Interviewer: The target is a glycosyltransferase from Eubacteriales, possibly just one domain of it: MFTFEEKDSVPLFIMTDDTGIIQHSVFSVPDPNSGYTTDDNARALITAVMLYEKFKSEKYIKLIFTYTSFLLYAQNKRGTFKNFMAYNRNFIEEEGSEDCFGRCLWSLGYTLQSKIIPSSIKHAVENMISKALPNVKSLSYTHSKAYCLLGLNLIYSELLETSPTFKISKNTVKEDITMLSDSLVKNFKCYSSDSWKWFENSLTYGNGIFPWCLLKSSNTLNNREYLNIALEALNFLEQQCFKQDYFKPIGNNGWFKRNDSHPCEFDEQPLETCGTALMYMEAYKLLKDTKYLDKAKLCYEWFLGKNSAKKSLVDSFTRGGTDGIMENEMNLNQGAESIIAKILTELLLSKCIDF

The starting design is a 90-residue minibinder: SKELEEEKEKFREFVKRKGLSEKAYERLTEIVVKYSDVGPEFAAYLYKFFIYALEDASPDQVTDEVIDKLEKLAKKNYEFYKRKKEEEER

Predicted starting complex, target first:
Amino acid sequence: MFTFEEKDSVPLFIMTDDTGIIQHSVFSVPDPNSGYTTDDNARALITAVMLYEKFKSEKYIKLIFTYTSFLLYAQNKRGTFKNFMAYNRNFIEEEGSEDCFGRCLWSLGYTLQSKIIPSSIKHAVENMISKALPNVKSLSYTHSKAYCLLGLNLIYSELLETSPTFKISKNTVKEDITMLSDSLVKNFKCYSSDSWKWFENSLTYGNGIFPWCLLKSSNTLNNREYLNIALEALNFLEQQCFKQDYFKPIGNNGWFKRNDSHPCEFDEQPLETCGTALMYMEAYKLLKDTKYLDKAKLCYEWFLGKNSAKKSLVDSFTRGGTDGIMENEMNLNQGAESIIAKILTELLLSKCIDF
Amino acid sequence: SKELEEEKEKFREFVKRKGLSEKAYERLTEIVVKYSDVGPEFAAYLYKFFIYALEDASPDQVTDEVIDKLEKLAKKNYEFYKRKKEEEER
Repeated sequence: MFTFEEKDSVPLFIMTDDTGIIQHSVFSVPDPNSGYTTDDNARALITAVMLYEKFKSEKYIKLIFTYTSFLLYAQNKRGTFKNFMAYNRNFIEEEGSEDCFGRCLWSLGYTLQSKIIPSSIKHAVENMISKALPNVKSLSYTHSKAYCLLGLNLIYSELLETSPTFKISKNTVKEDITMLSDSLVKNFKCYSSDSWKWFENSLTYGNGIFPWCLLKSSNTLNNREYLNIALEALNFLEQQCFKQDYFKPIGNNGWFKRNDSHPCEFDEQPLETCGTALMYMEAYKLLKDTKYLDKAKLCYEWFLGKNSAKKSLVDSFTRGGTDGIMENEMNLNQGAESIIAKILTELLLSKCIDF
Repeated sequence: SKELEEEKEKFREFVKRKGLSEKAYERLTEIVVKYSDVGPEFAAYLYKFFIYALEDASPDQVTDEVIDKLEKLAKKNYEFYKRKKEEEER
């Protein structure tokens, strides 16, 4: 039986100060020299909202205010987001990457649709979303489009329920979902062959996001083609990422290009594990086939030692997820991305299993 | 600076790992040099920014057009940083 306990959230509190979540750590100790990213604070916001939904404890409300305030401070006049903030609380840039923008929209969408979040927070989130949405049509990168789709689908679900003061029309959001989903479908048709069922000529970083966002769009728009393409891509990714009895993510020291004989093996990253698990959990939610839940559990077991190294990526004292598996050793640092990846995987898996 | 040399080396390793073309590497490095007159902190930032901006892109998606867009962002962020530095000196 899997059970997520409140003490499993401790790494978030270790890494978060009054400003936001710190980017990197030296082992378990936050490294102030690394400063903050809006990327990490956006993902932390999703995690804090999920913790509040599950436990309803006031300490998670404080995290939600901290991360929402970070995003508010990061948003510029154009509605995009600055990403890199030094420890002195100064942003070094006016506009971050498209991936930062997409992850911000995802986090704001998740917060907006949550039933338990106070209306005063939702009003600020609505304003930030309203400022952000004009930038969706200018996205260039496939991964940024996919993160935006996660957010847009969540926003649309809330608009369907009613929001008479919300300034963005349902039709505008629906058009953006269709536009971005069709862009991914076009890529799939352009790059796919009998032996390569994918959206690009490489499997790189965050691979699970593509089947995942199309699964969401297929449900939102009742679109069978999106569903079929998502499942083809899911099956292709699955063929690359599993050994007989454990999850083996594609390594980031070369990834997997179309003409490679096999995927690069190292480094194995917690973000890939989390993204693949979340993809499977979405498929399980929509199709109700327990094979997807079994695969999501197998992805999660990668953190527990069912992996190529046969070693746990969970710190025994903090319970934090560590930074991954290198060819010759474990990376024992506990950066923001890694601790969030573990906690987010556990929280979403617990929702699917709920015992 | 020590930080600049560390980020430059991380960027070199990223280019190799990602499989970016020599032309793309040269163009991105030239952008860092072009906007480095405000100091090594911003130059180090630009290397880090390029890693984060290109991390998700396939190597064949890093076209001249994409690099042109990145240079426009680099220039926007340079003007922001330069203005903030001038305000601090007042």

Where does it sit?

Designer: Binder helices 3 and 4 cover the target's Phe84 and its acidic loop from Ile92 to Gly96. The loop joining those helices reaches the target's Tyr141, His143, Glu200 and Tyr205, while helix 1 lies by its Asn252 and Trp255. All structures and binding outcomes here are computed predictions, not measurements.

Interviewer: What does D56E+A57P+L73I do?

Designer: It scores far above the start. In the binder's loop, Asp56 touched the target's His143. Glu56 still does, and remains near the like-charged Asp99, but adds a salt bridge to Arg103, hydrogen bonds to Tyr147 and the Thr204 backbone, and packing against Tyr147 and Tyr205. Pro57 and helix 4's Ile73 keep their predecessors' target partners, Tyr141 and Glu95. Glutamate's reach and proline's rigidity may both help, though the edits aren't separated. This variant becomes the reference, on which further edits are made.

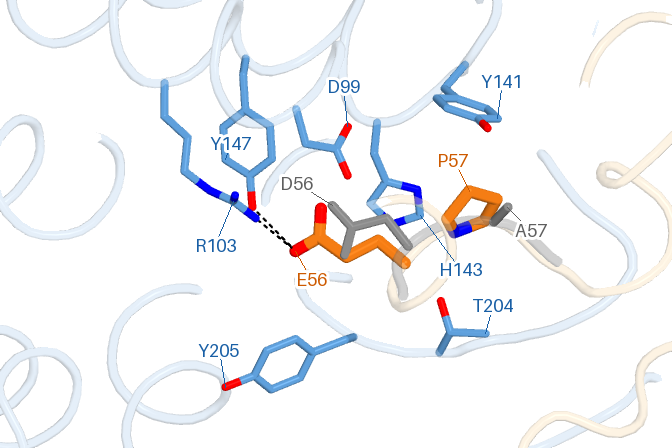
D56E and A57P, with old side chains gray, new ones orange, and target residues including Arg103, Tyr141 and Tyr147 blue. These views use one predicted model apiece and draw its polar contacts as dashes; the text goes by what most predictions agree on, which may be fewer bonds.

Interviewer: How about R17Q+K18R+D60A?

Designer: Predicted affinity is far lower. In helix 1, Arg17 hydrogen-bonded to the target's Asn252 backbone and Lys18 grazed Trp255, while the loop's Asp60 bonded to target Asn201. The variant can't be placed reliably, so its contacts are unknown and no single edit takes the blame.

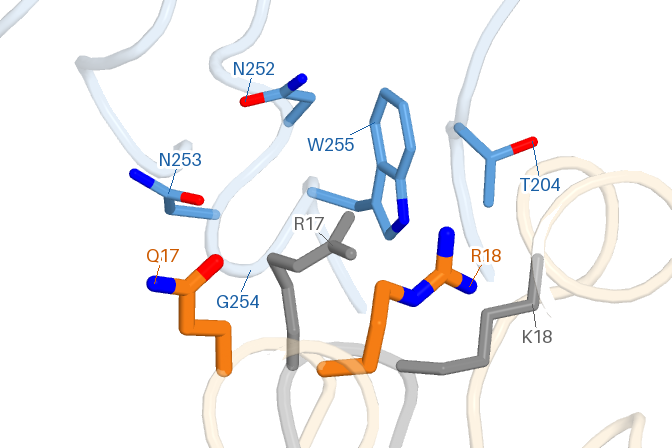
R17Q and K18R with target Asn252, Asn253 and Trp255.

Interviewer: And E41Q, in helix 3?

Designer: It comes out behind the reference. Glu41 rested against the target's Ile92, which glutamine only brushes. The side chains are similar in size, so charge may matter, but the contacts don't show how.

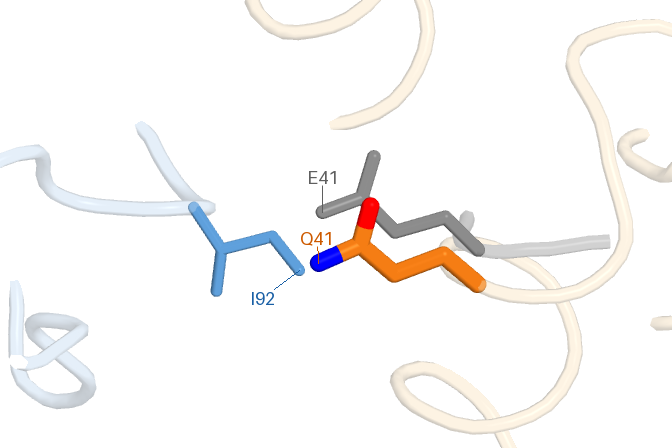
E41Q with target Ile92.

Interviewer: What happens with R17L?

Designer: The prediction is essentially level, and the reference stays. Leucine keeps the packing against target Asn253 and loses the Asn252 bond, while its backbone bonds to Lys257. Arginine's bond therefore looks dispensable.

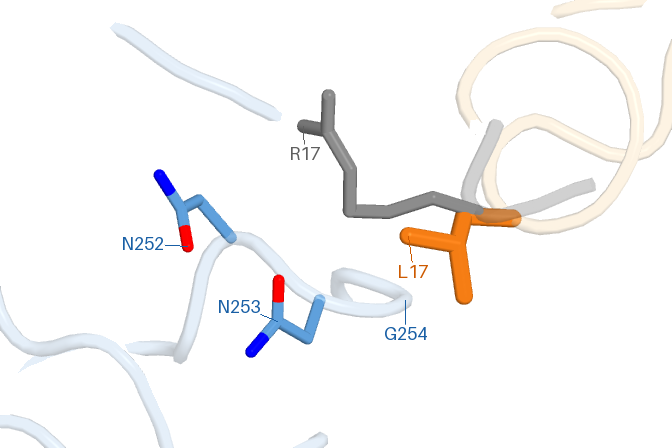
R17L with target Asn252, Asn253 and Gly254.

Interviewer: What about I73R, in helix 4?

Designer: The modelled interaction gets weaker. Like isoleucine, arginine lies against the target's Glu95, and it adds a salt bridge there and a hydrogen bond to the Gly96 backbone. Those gains don't explain the result. Perhaps confining a flexible, charged side chain and stripping away its water costs more than the bonds return.

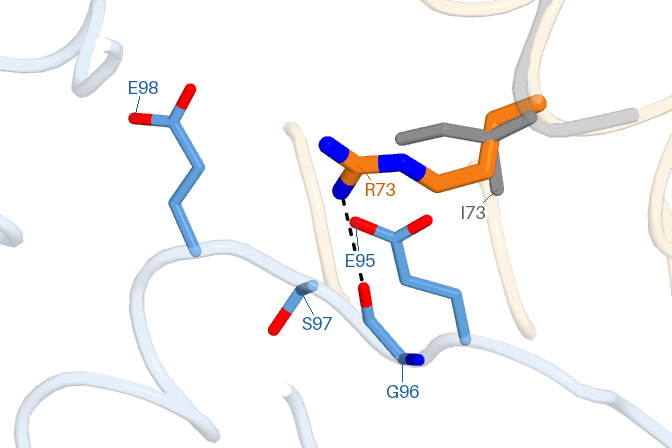
I73R with target Glu95, Gly96, Ser97 and Glu98.

Interviewer: And K76Y, on the same helix?

Designer: That scores far below the reference. Lys76 formed a salt bridge with target Glu95 and touched Glu94, despite the positive Arg78 nearby. No dependable arrangement emerges with tyrosine. A neutral ring can't supply that charge pairing, a plausible reason for the drop.

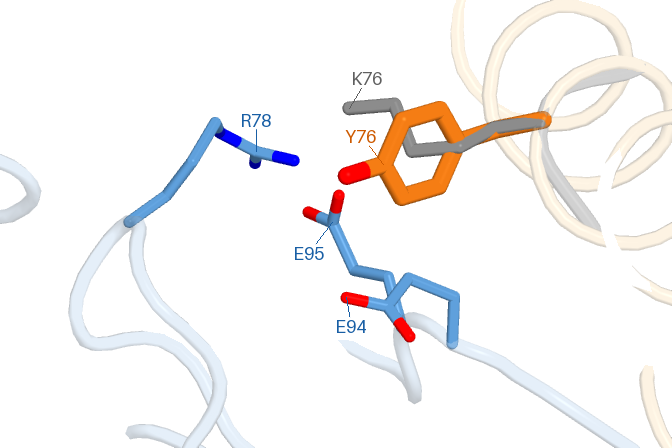
K76Y laid onto the earlier design's pose, with target Arg78, Glu94 and Glu95.

Interviewer: How does N77R fare next door?

Designer: It falls far behind in the prediction. Asn77 sat against target Glu93 and hydrogen-bonded to the backbone of Glu94 and Glu95. With arginine, the binder's placement is uncertain. I infer that fitting the backbone matters more here than offering the acidic loop a positive charge.

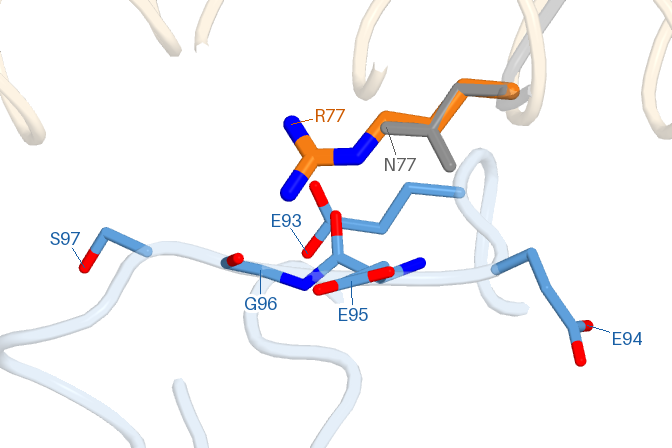
N77R laid onto the earlier design's pose, with target Glu93, Glu94 and Glu95.

Interviewer: What comes of E56R+P57Y+K69G?

Designer: The modelled interaction gets much weaker, and the binder sits differently. Arg56 leaves the target's Arg103, which would be expected to repel it, for salt bridges with Asp39, Asp40 and Glu337. Tyr57 meets target Asn83 and Glu93 instead of Tyr141. In helix 4, Gly69 loses lysine's bond to target Ser140 and only skims Ile92. New salt bridges evidently don't guarantee a better prediction.

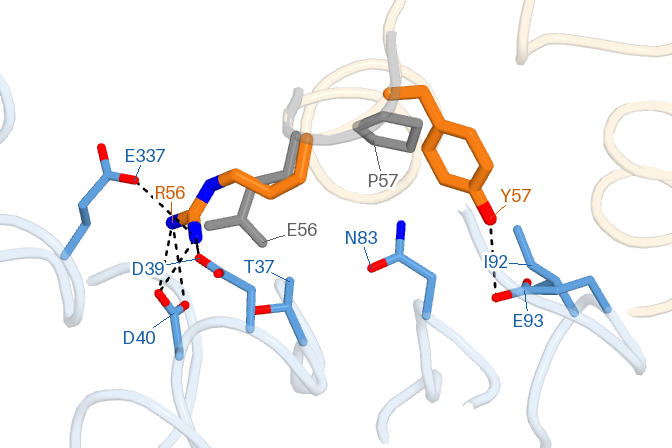
E56R and P57Y, the old binder laid onto the new pose, with target Asp39, Asp40, Asn83, Glu93 and Glu337.

Interviewer: And E56G+P57A+K84L?

Designer: Predicted affinity is lower. Glycine has no side chain to engage the target's Arg103 or Tyr147, and the binder's Ser58 loses its bonds to target Glu200. Ala57 still meets Tyr141, and Leu84 in helix 4 settles against target Asn90, which lysine hardly reached. Losing glutamate and loosening the loop are likely causes, though neither is isolated.

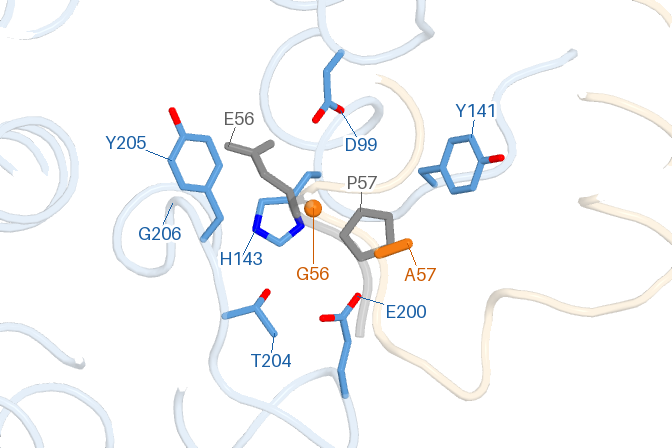
E56G and P57A with target Tyr141, His143, Glu200 and Thr204.

Interviewer: What does E55Y do in that loop?

Designer: It comes out ahead and becomes the reference. Glu55 lay against the target's Tyr205. Tyrosine keeps that contact, adds packing with Trp255, and hydrogen-bonds to Asn252 and Gln269. A ring tipped with a hydroxyl seems well matched to this mix of aromatic and amide side chains. The binder's Arg17 gives up its Asn252 bond, again suggesting it is dispensable.

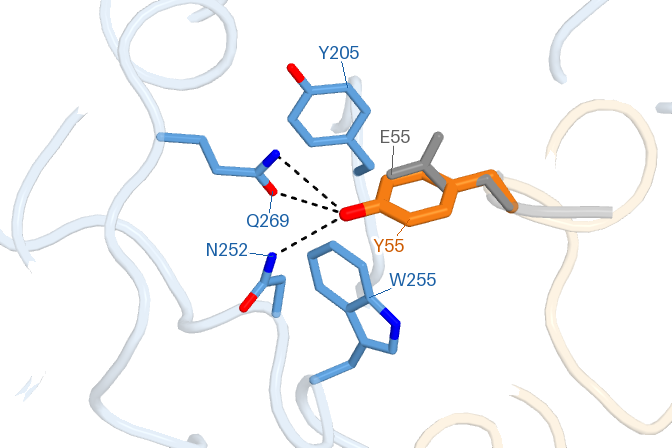
E55Y with target Tyr205, Asn252, Trp255 and Gln269.

Interviewer: With Tyr55 in place, what about P57Y alone?

Designer: It scores far below the new reference. Proline nestled against target Tyr141, whereas tyrosine finds no lasting partner. Its neighbours suffer too: Glu56 loses its packing with target Tyr147, Ser58 its backbone bond to Glu200, and Gln61 its bond to Tyr191. Position 57 probably helps shape the whole binder loop.

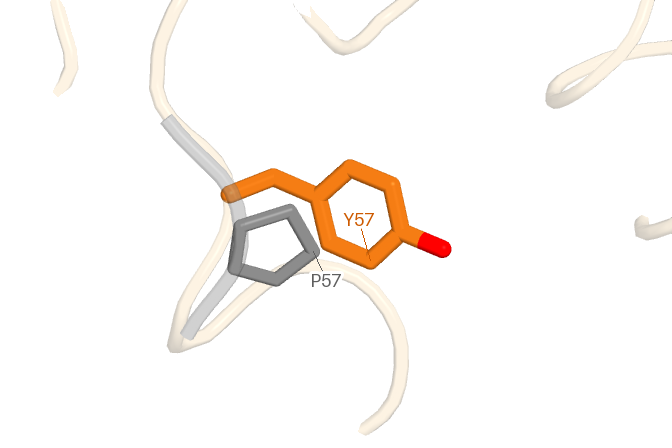
P57Y, the old binder laid onto the new pose, with no target residue close enough to draw.

Interviewer: How about E56R+P57Y+K69E?

Designer: Predicted affinity is much lower, and the binder shifts again. Arg56 trades the target's Arg103 for Asp39, Asp40 and Glu337, and Tyr57 trades Tyr141 for Asn83, Glu93 and Ser97. Glu69 touches target Ile92, without lysine's bonds to Ser138 and Ser140. Since P57Y alone is very damaging, the cost of the charge reversals is unclear.

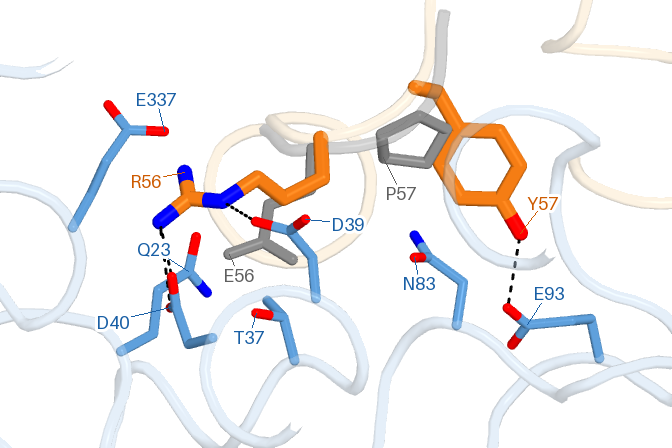
E56R and P57Y, the old binder laid onto the new pose, with target Gln23, Asp39, Asp40, Asn83, Glu93 and Glu337.

Interviewer: And E56D+P57W+D60F?

Designer: That variant comes out behind. Asp56 keeps the salt bridge to target Arg103 but lacks glutamate's Tyr147 contacts. Trp57 still lies against Tyr141, so bulk alone can't explain tyrosine's behaviour. Phe60 replaces a hydrogen bond to target Asn201 with packing against Asn201 and Lys257, and the binder's Ser58 loses its Glu200 bonds. The lost polar contacts may together account for the decline.

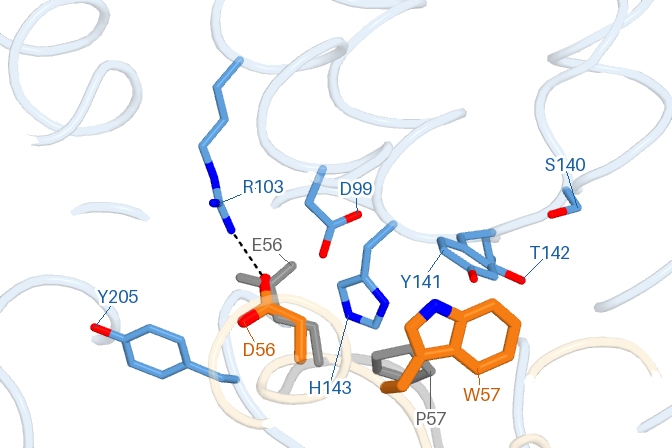
E56D and P57W with target Arg103, Tyr141, His143 and Tyr205.

Interviewer: What happens with N77H?

Designer: The modelled interaction gets weaker. Histidine preserves asparagine's bonds to the target's Glu94 and Glu95 backbone and adds packing against Glu94. Elsewhere, however, binder Glu41 and Tyr45 lose their packing with Ile92 and Phe84, and Ser58 loses a bond to Glu200, though other bonds appear. The larger ring may nudge the binder out of place.

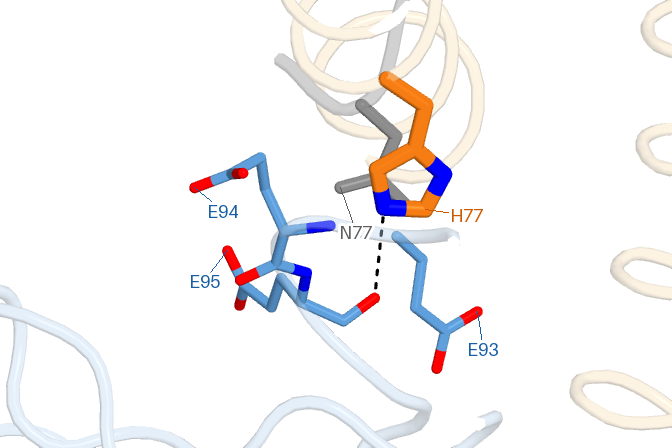
N77H with target Glu93, Glu94 and Glu95.

Interviewer: Which design is best overall?

Designer: The one carrying E55Y+D56E+A57P+L73I, which scores far above the start and has a confidently predicted interface: SKELEEEKEKFREFVKRKGLSEKAYERLTEIVVKYSDVGPEFAAYLYKFFIYALYEPSPDQVTDEVIDKLEKIAKKNYEFYKRKKEEEER

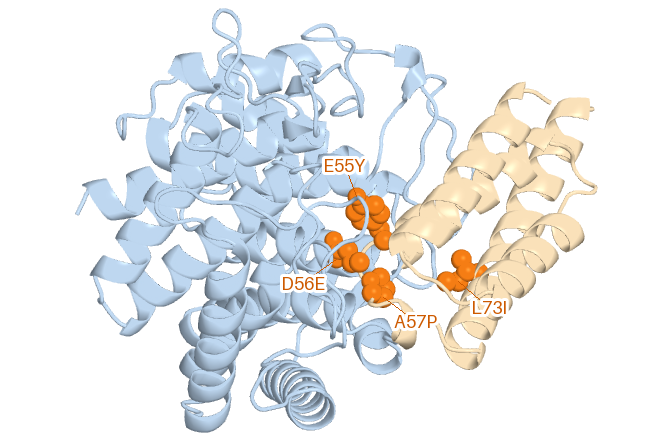
The whole final complex, target pale blue and binder pale orange, with side chains that differ from the start as orange spheres.

Interviewer: So what does this target want from a binder?

Designer: The predictions favor a well-shaped binder loop. That means tyrosine at 55 against the target's Tyr205 and Trp255, glutamate at 56 reaching both Arg103 and Tyr147, and proline at 57 on Tyr141. Small polar residues at 58 and 60 bond to target Glu200 and Asn201, though neither position is tested alone.

Along the target's acidic loop, they favor glutamate over glutamine at binder position 41, isoleucine over arginine at 73, a positive lysine at 76 to pair with Glu95, and a compact asparagine at 77 to bond to the backbone. Position 17 tolerates leucine. They argue against tyrosine at 57 or 76, arginine or histidine at 77, combinations that remove the acid at 56, and adding positive charge merely because the nearby target surface is acidic.